# Exploring a nanobody's interface with pseudoazurin

The target is pseudoazurin from Paracoccaceae: MKQTRRQHLVMIGGAMAATVASSHAALASGEMHEIDMLNVDPDDRQQRMLFKPAIVRVQPGDSIKFLATDRGHNAQSIDGMTPEGAEAFSGRINEEIEITLDVEGTYGYICQPHQTMGMIGFILVGDFTTNLEDVRTAAGALRGRDTTRRVEEYLAEIDAIATEEGLA

The starting binder is a 118-residue nanobody: EVQLVESGGGLVQPGRSLTLSCAASGFTFEVELMGWYRQAPGKQRELVAAIDDDGTIYADSVKGRFTISRDNAKNSIYLQMNSLRPEDTALYYCARFYYIGGKNFVVWGQGTQVTVSS

The site is mostly loops. Target Arg71 and Arg92 offer positive charges, Ile93 and Pro113 a nonpolar surface, and Gln76, Ser90 and the Gly91 backbone a cluster of hydrogen-bonding groups. Numbering is sequential along each chain, not an antibody scheme.

All structures here are computed, and every effect on binding is judged from those models rather than measured. Each candidate is built on the baseline, the best design so far, and its substitutions are kept only if it does better.

## D54W and N104H

Binder Asp54 in CDR2 grazes target Arg71. Binder Asn104 in CDR3 hydrogen-bonds to target Gln76, Ser90 and the Gly91 backbone, and rests against Gln112. Together, the substitutions sharply lower predicted affinity. No reliable pose emerges, but histidine may fit that polar cluster poorly.

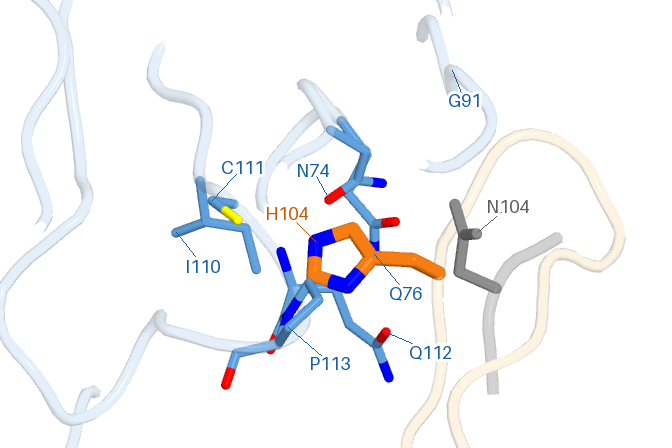
N104H overlaid on the baseline pose, with the old side chain gray, the new one orange and target residues, including Gln76 and Gln112, blue. Only one of the repeated predictions is pictured each time, with dashes for its possible hydrogen bonds; only those that persist from model to model count as bonds in the text.

## D54E, F97N and Y99W

Binder Asp54 changes along with two CDR3 aromatics: Phe97 lies against target Ile93, Gln112 and Pro113, while Tyr99 contacts target Arg92 and hydrogen-bonds to the Ser90 backbone. Against the baseline, this is a much weaker predicted binder. Its placement is uncertain, and losing phenylalanine's nonpolar packing is one plausible cause.

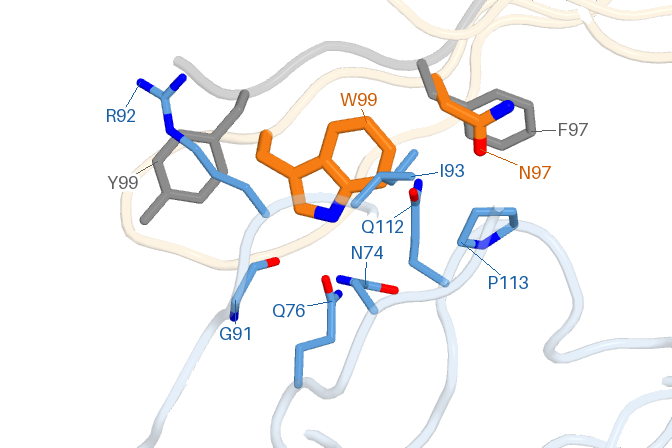
Y99W and F97N overlaid on the baseline pose near target Arg92, Ile93 and Pro113.

## N104H and F105K

Binder Asn104 engages the polar cluster, while its neighbor Phe105 only brushes target Gln112. The candidate is modelled to bind far more weakly, with no convincing pose. Disrupted asparagine hydrogen bonds could explain this, though the lysine may contribute.

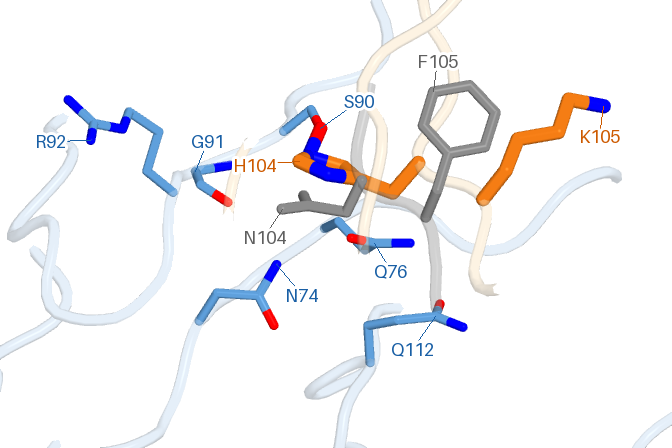
N104H and F105K near target Gln76, Ser90 and Gln112.

## E32F and N104H

This candidate replaces binder Asn104 and CDR1's Glu32, which forms a salt bridge with target Arg92 and touches Ile93. Binding is likely much looser. The new contacts are unresolved, but phenylalanine cannot preserve a salt bridge.

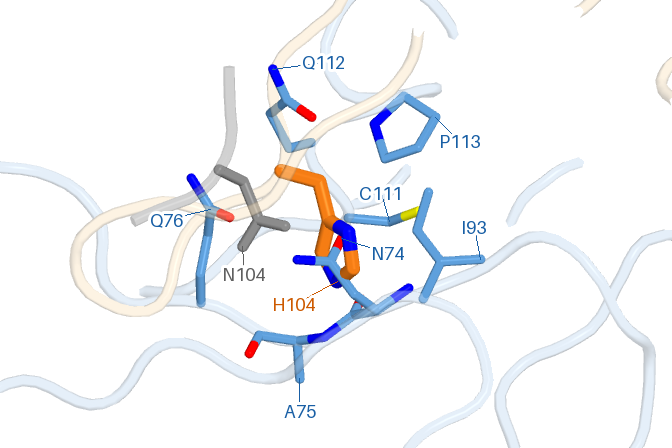
N104H overlaid on the baseline pose near target Asn74, Gln76 and Gln112.

## E32D, F97Q and N104H

Binder Glu32, Phe97 and Asn104 meet the target's Arg92, nonpolar surface and polar cluster, respectively. There is reason to expect far weaker binding. The model settles on no pose. Since aspartate keeps the charge, the other two substitutions seem likelier causes.

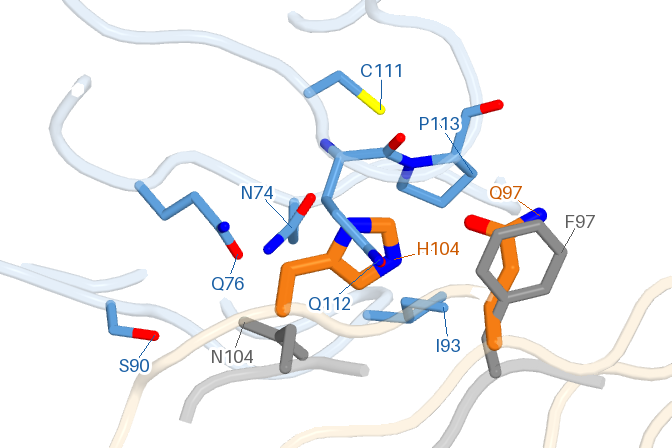
N104H and F97Q overlaid on the baseline pose near target Gln76, Ile93 and Pro113.

## L33T, Y99D and V106H

Binder Leu33 contacts target Ile93, binder Tyr99 meets Ser90 and Arg92, and binder Val106 skims Gln112. These changes cut predicted affinity steeply. No dependable structure results, but smaller, polar residues at 33 and 99 may sacrifice packing.

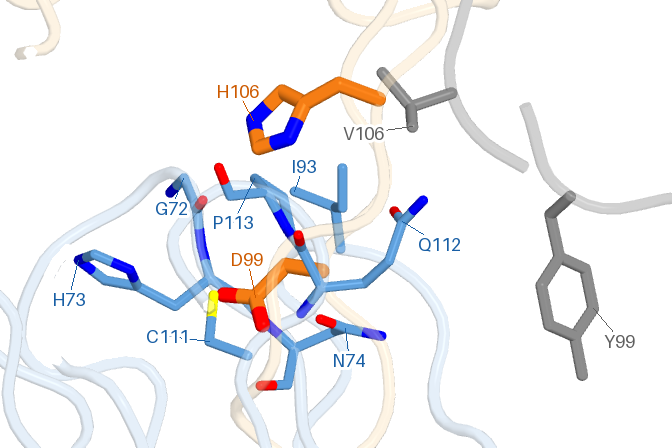
Y99D and V106H overlaid on the baseline pose near target Ile93 and Gln112.

## D54E and K103V

Binder Asp54 and Lys103 lightly touch target Arg71 and Ser90, respectively. This variant is a weaker predicted binder than the baseline. It docks differently, with Glu54 against target Arg92 and Val103 just reaching target Asp79, suggesting that even peripheral residues influence orientation.

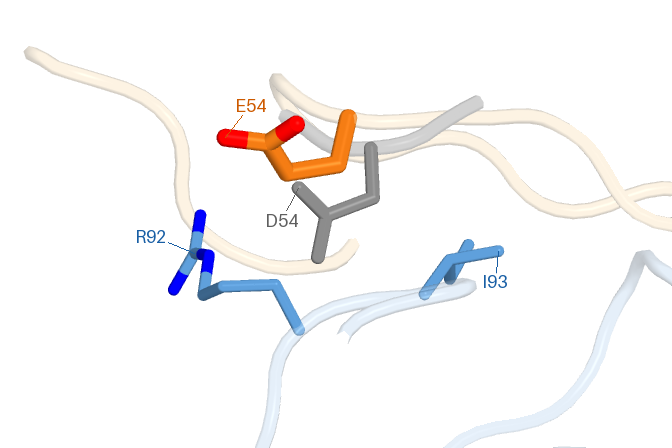
D54E near target Arg92 and Ile93, with the old binder overlaid on the new pose.

## E32V, N104G and V106R

Binder Glu32 pairs with target Arg92, while binder Asn104 and Val106 meet the polar cluster and Gln112. Computed binding is far weaker, and the pose is undetermined. Valine and glycine lack the side-chain groups that made the polar contacts, a likely cost.

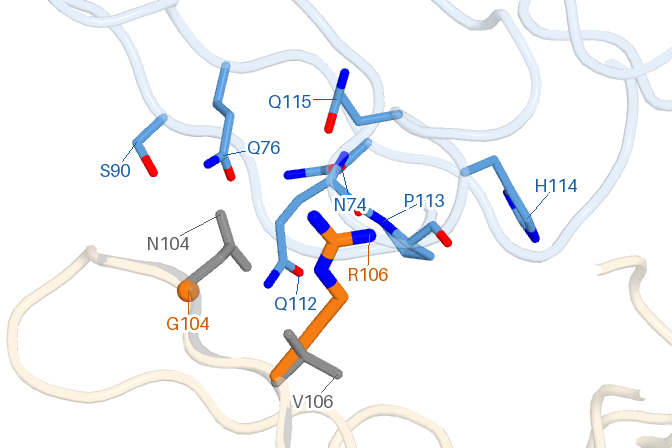
N104G and V106R overlaid on the baseline pose near target Gln76, Ser90 and Gln112.

## G55D, K103E and N104P

Binder Gly55 and Lys103 graze target Arg71 and Ser90, respectively, and binder Asn104 bonds to the cluster. A much looser complex is predicted, without a trustworthy pose. Proline removes hydrogen-bond donors and may distort CDR3.

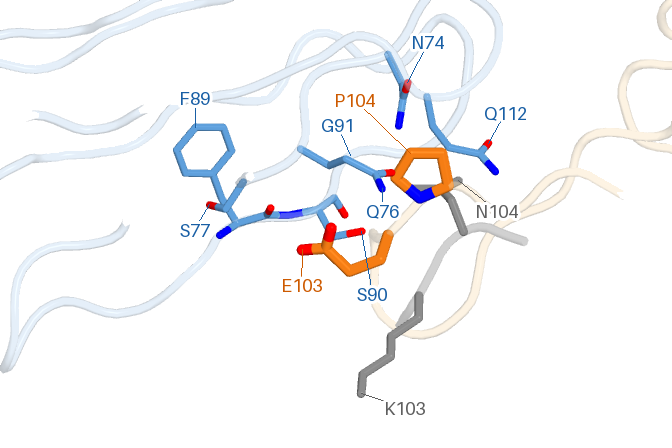
N104P and K103E overlaid on the baseline pose near target Gln76, Ser90 and Gly91.

## E32Q, D54W and N104Y

Binder Glu32 pairs with target Arg92, binder Asp54 skims Arg71, and binder Asn104 occupies the cluster. We can expect much weaker binding. The geometry is uncertain, but losing two negative charges near arginines while adding two bulky rings is plausibly unfavorable.

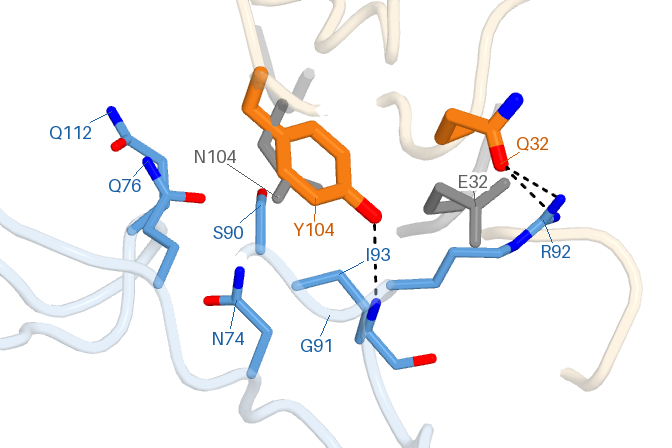
N104Y and E32Q near target Gln76, Ser90 and Arg92.

## I57N, Y99D and K103E

Binder Ile57 in CDR2 leans on target Arg71. Binder Tyr99 contacts target Arg92 and Ser90, which binder Lys103 also brushes. The substitutions greatly reduce predicted affinity and leave no clear pose. Lost packing against both arginines may outweigh any attraction from the added acids.

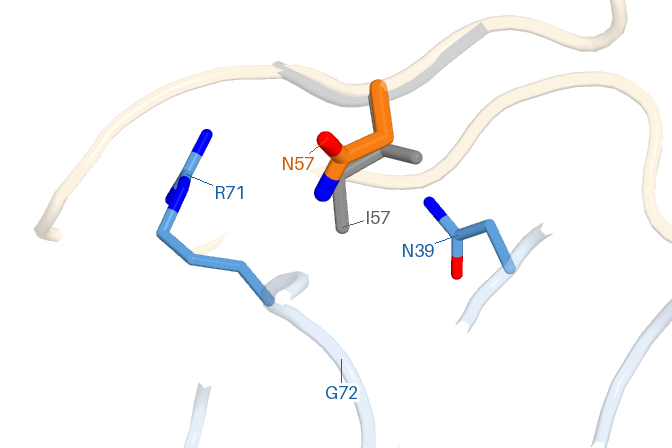
I57N overlaid on the baseline pose near target Asn39, Arg71 and Gly72.

## G102L and N104D

Binder Gly102 hydrogen-bonds through its backbone to target Ser90, a partner it shares with Asn104. Beside the baseline, this is a far weaker predicted binder, with no secure placement. Leucine may strain the loop, and aspartate lacks asparagine's side-chain hydrogen-bond donor.

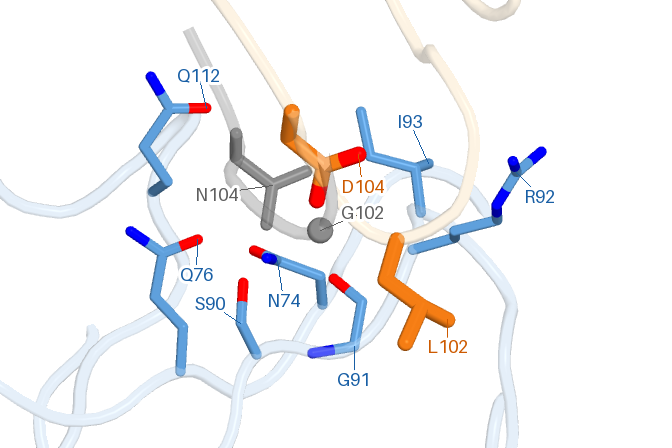
N104D and G102L overlaid on the baseline pose near target Gln76, Ser90 and Gly91.

## L33Y and N104R

Binder Leu33 sits against target Ile93, and binder Asn104 in the polar cluster. This candidate is computed to bind much more weakly. Its contacts cannot be assigned, though both larger side chains could crowd the interface.

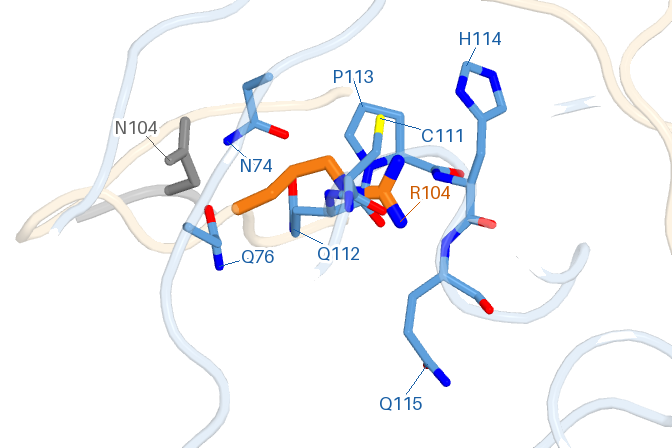
N104R overlaid on the baseline pose near target Gln76, Gln112 and Pro113.

## E32D, I57M and F105H

Binder Glu32 meets target Arg92 and Ile93, binder Ile57 rests on Arg71, and binder Phe105 grazes Gln112. Binding is likely much tighter, and this becomes the baseline.

Asp32 keeps the salt bridge but leaves Ile93, while Met57 and His105 retain their predecessors' contacts. Binder framework Tyr37 gains a hydrogen bond to the target's Pro113 backbone. A shorter acid or flexible methionine may let the nanobody seat better, but no single substitution can take the credit.

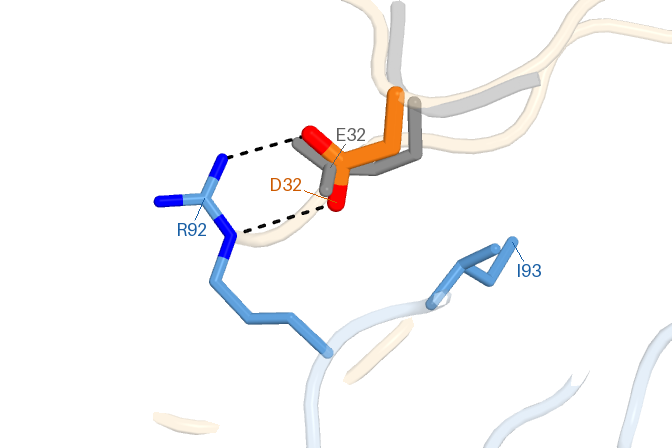
E32D beside target Arg92 and Ile93.

## D32Q and D54E

Binder Asp32 forms the salt bridge with target Arg92, and binder Asp54 now lies against Arg71. The expectation is far weaker binding. In a different pose, Gln32 only hydrogen-bonds to Arg92, and Glu54 moves against that same arginine. The lost charge pair may matter, as may Glu54, which also accompanied the earlier reorientation.

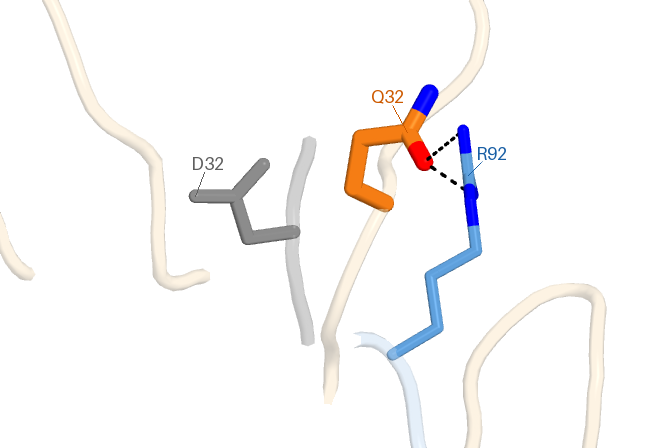
D32Q beside target Arg92, with the old binder overlaid on the new pose.

## T56Q and M57R

Both binder residues contact target Arg71, Thr56 through a backbone hydrogen bond and Met57 through packing. Replacing them lowers predicted affinity sharply.

The pose shifts and Gln56 has no steady partner. Arg57 touches Arg71 and bonds to its backbone, but binder Asp52 loses its salt bridge to that residue. An extra positive charge probably disturbs the pairing.

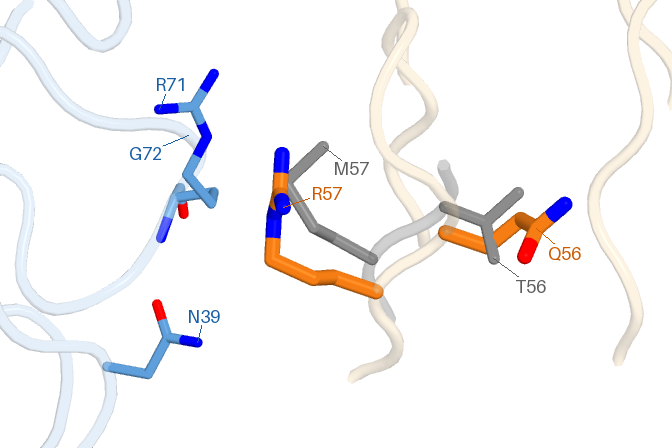
M57R and T56Q near target Asn39, Arg71 and Gly72.

## Y99H and H105L

Binder Tyr99 rests on target Arg92 and bonds to the Ser90 backbone, while binder His105 brushes Gln112. This variant is a stronger predicted binder and becomes the baseline.

His99 keeps the packing without the hydrogen bond, Leu105 remains peripheral, and binder Gln44 gains contact with target Met117. The local contacts do not readily explain the improvement.

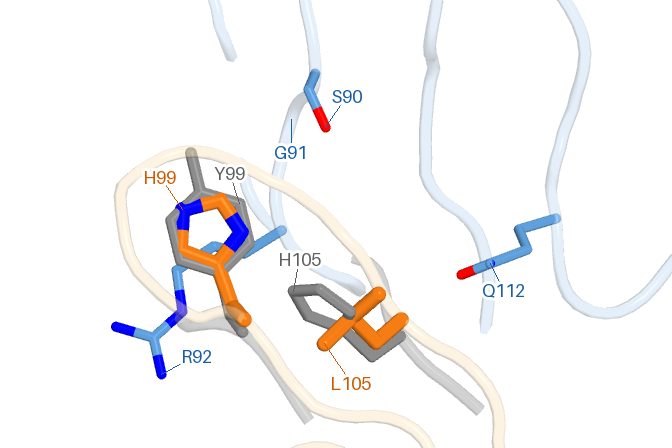
Y99H and H105L near target Ser90, Arg92 and Gln112.

## M57T, H99Y and L105F

Binder Met57 and His99 lie against target Arg71 and Arg92, respectively, and binder Leu105 skims Gln112. The candidate is modelled to bind far more weakly.

Thr57 trades Arg71 for a hydrogen bond to target Asn39, Tyr99 regains its Ser90 bond, and Phe105 stays marginal. Packing rearranges around target Gly72, Pro113 and Met117, while binder Tyr37 and Arg45 lose hydrogen bonds to target Pro113 and Thr116. Threonine may be too short to cover Arg71, though the two reversions could also contribute.

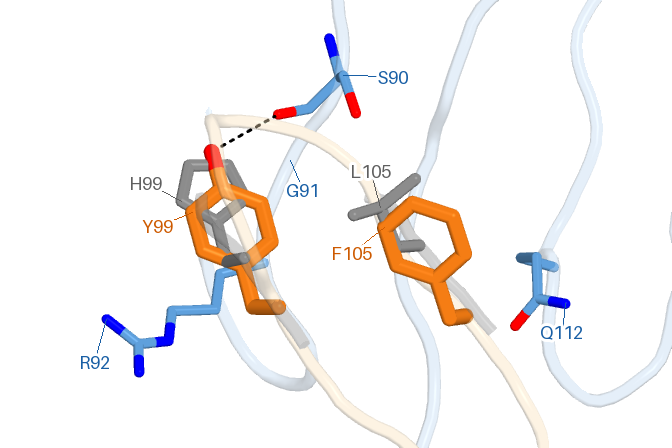
H99Y and L105F near target Ser90, Arg92 and Gln112.

## What this target wants

The best design carries E32D, I57M, Y99H and F105L, and is predicted to bind far better than the start: EVQLVESGGGLVQPGRSLTLSCAASGFTFEVDLMGWYRQAPGKQRELVAAIDDDGTMYADSVKGRFTISRDNAKNSIYLQMNSLRPEDTALYYCARFYHIGGKNLVVWGQGTQVTVSS

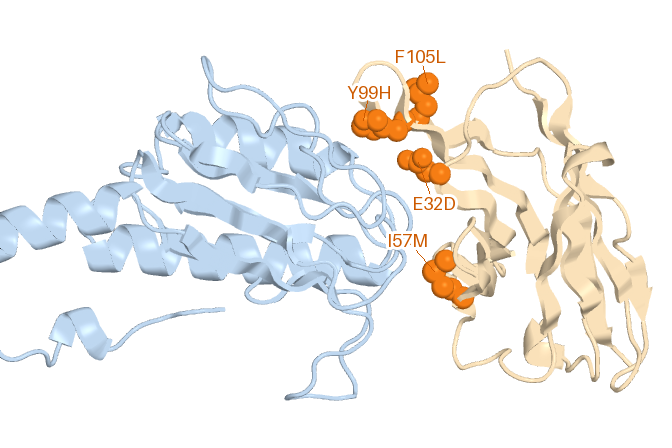
The final complex, with the target pale blue, the binder pale orange and the substituted side chains as orange spheres.

The predictions favor giving each of two target arginines an acid and a packing partner: binder Asp32 and His99 for Arg92, and binder Asp52 and Met57 for Arg71. Nonpolar binder Leu33 and Phe97 cover target Ile93 and Pro113. The polar cluster appears to suit binder Asn104, a small amide that both donates and accepts hydrogen bonds. Every candidate replacing it fares far worse, although none changes it alone.

The framework contributes too. Binder Tyr37, Gln44 and Arg45 hydrogen-bond to target Pro113, Asp146 and Thr116, respectively, and binder Asp60 pairs with target Arg48.

Because substitutions always come in groups, the cautions are inferences. On the binder, the predictions argue against replacing Asn104, neutralizing position 32, making 97 polar, enlarging Asp54, or putting a short polar or positively charged side chain at 57.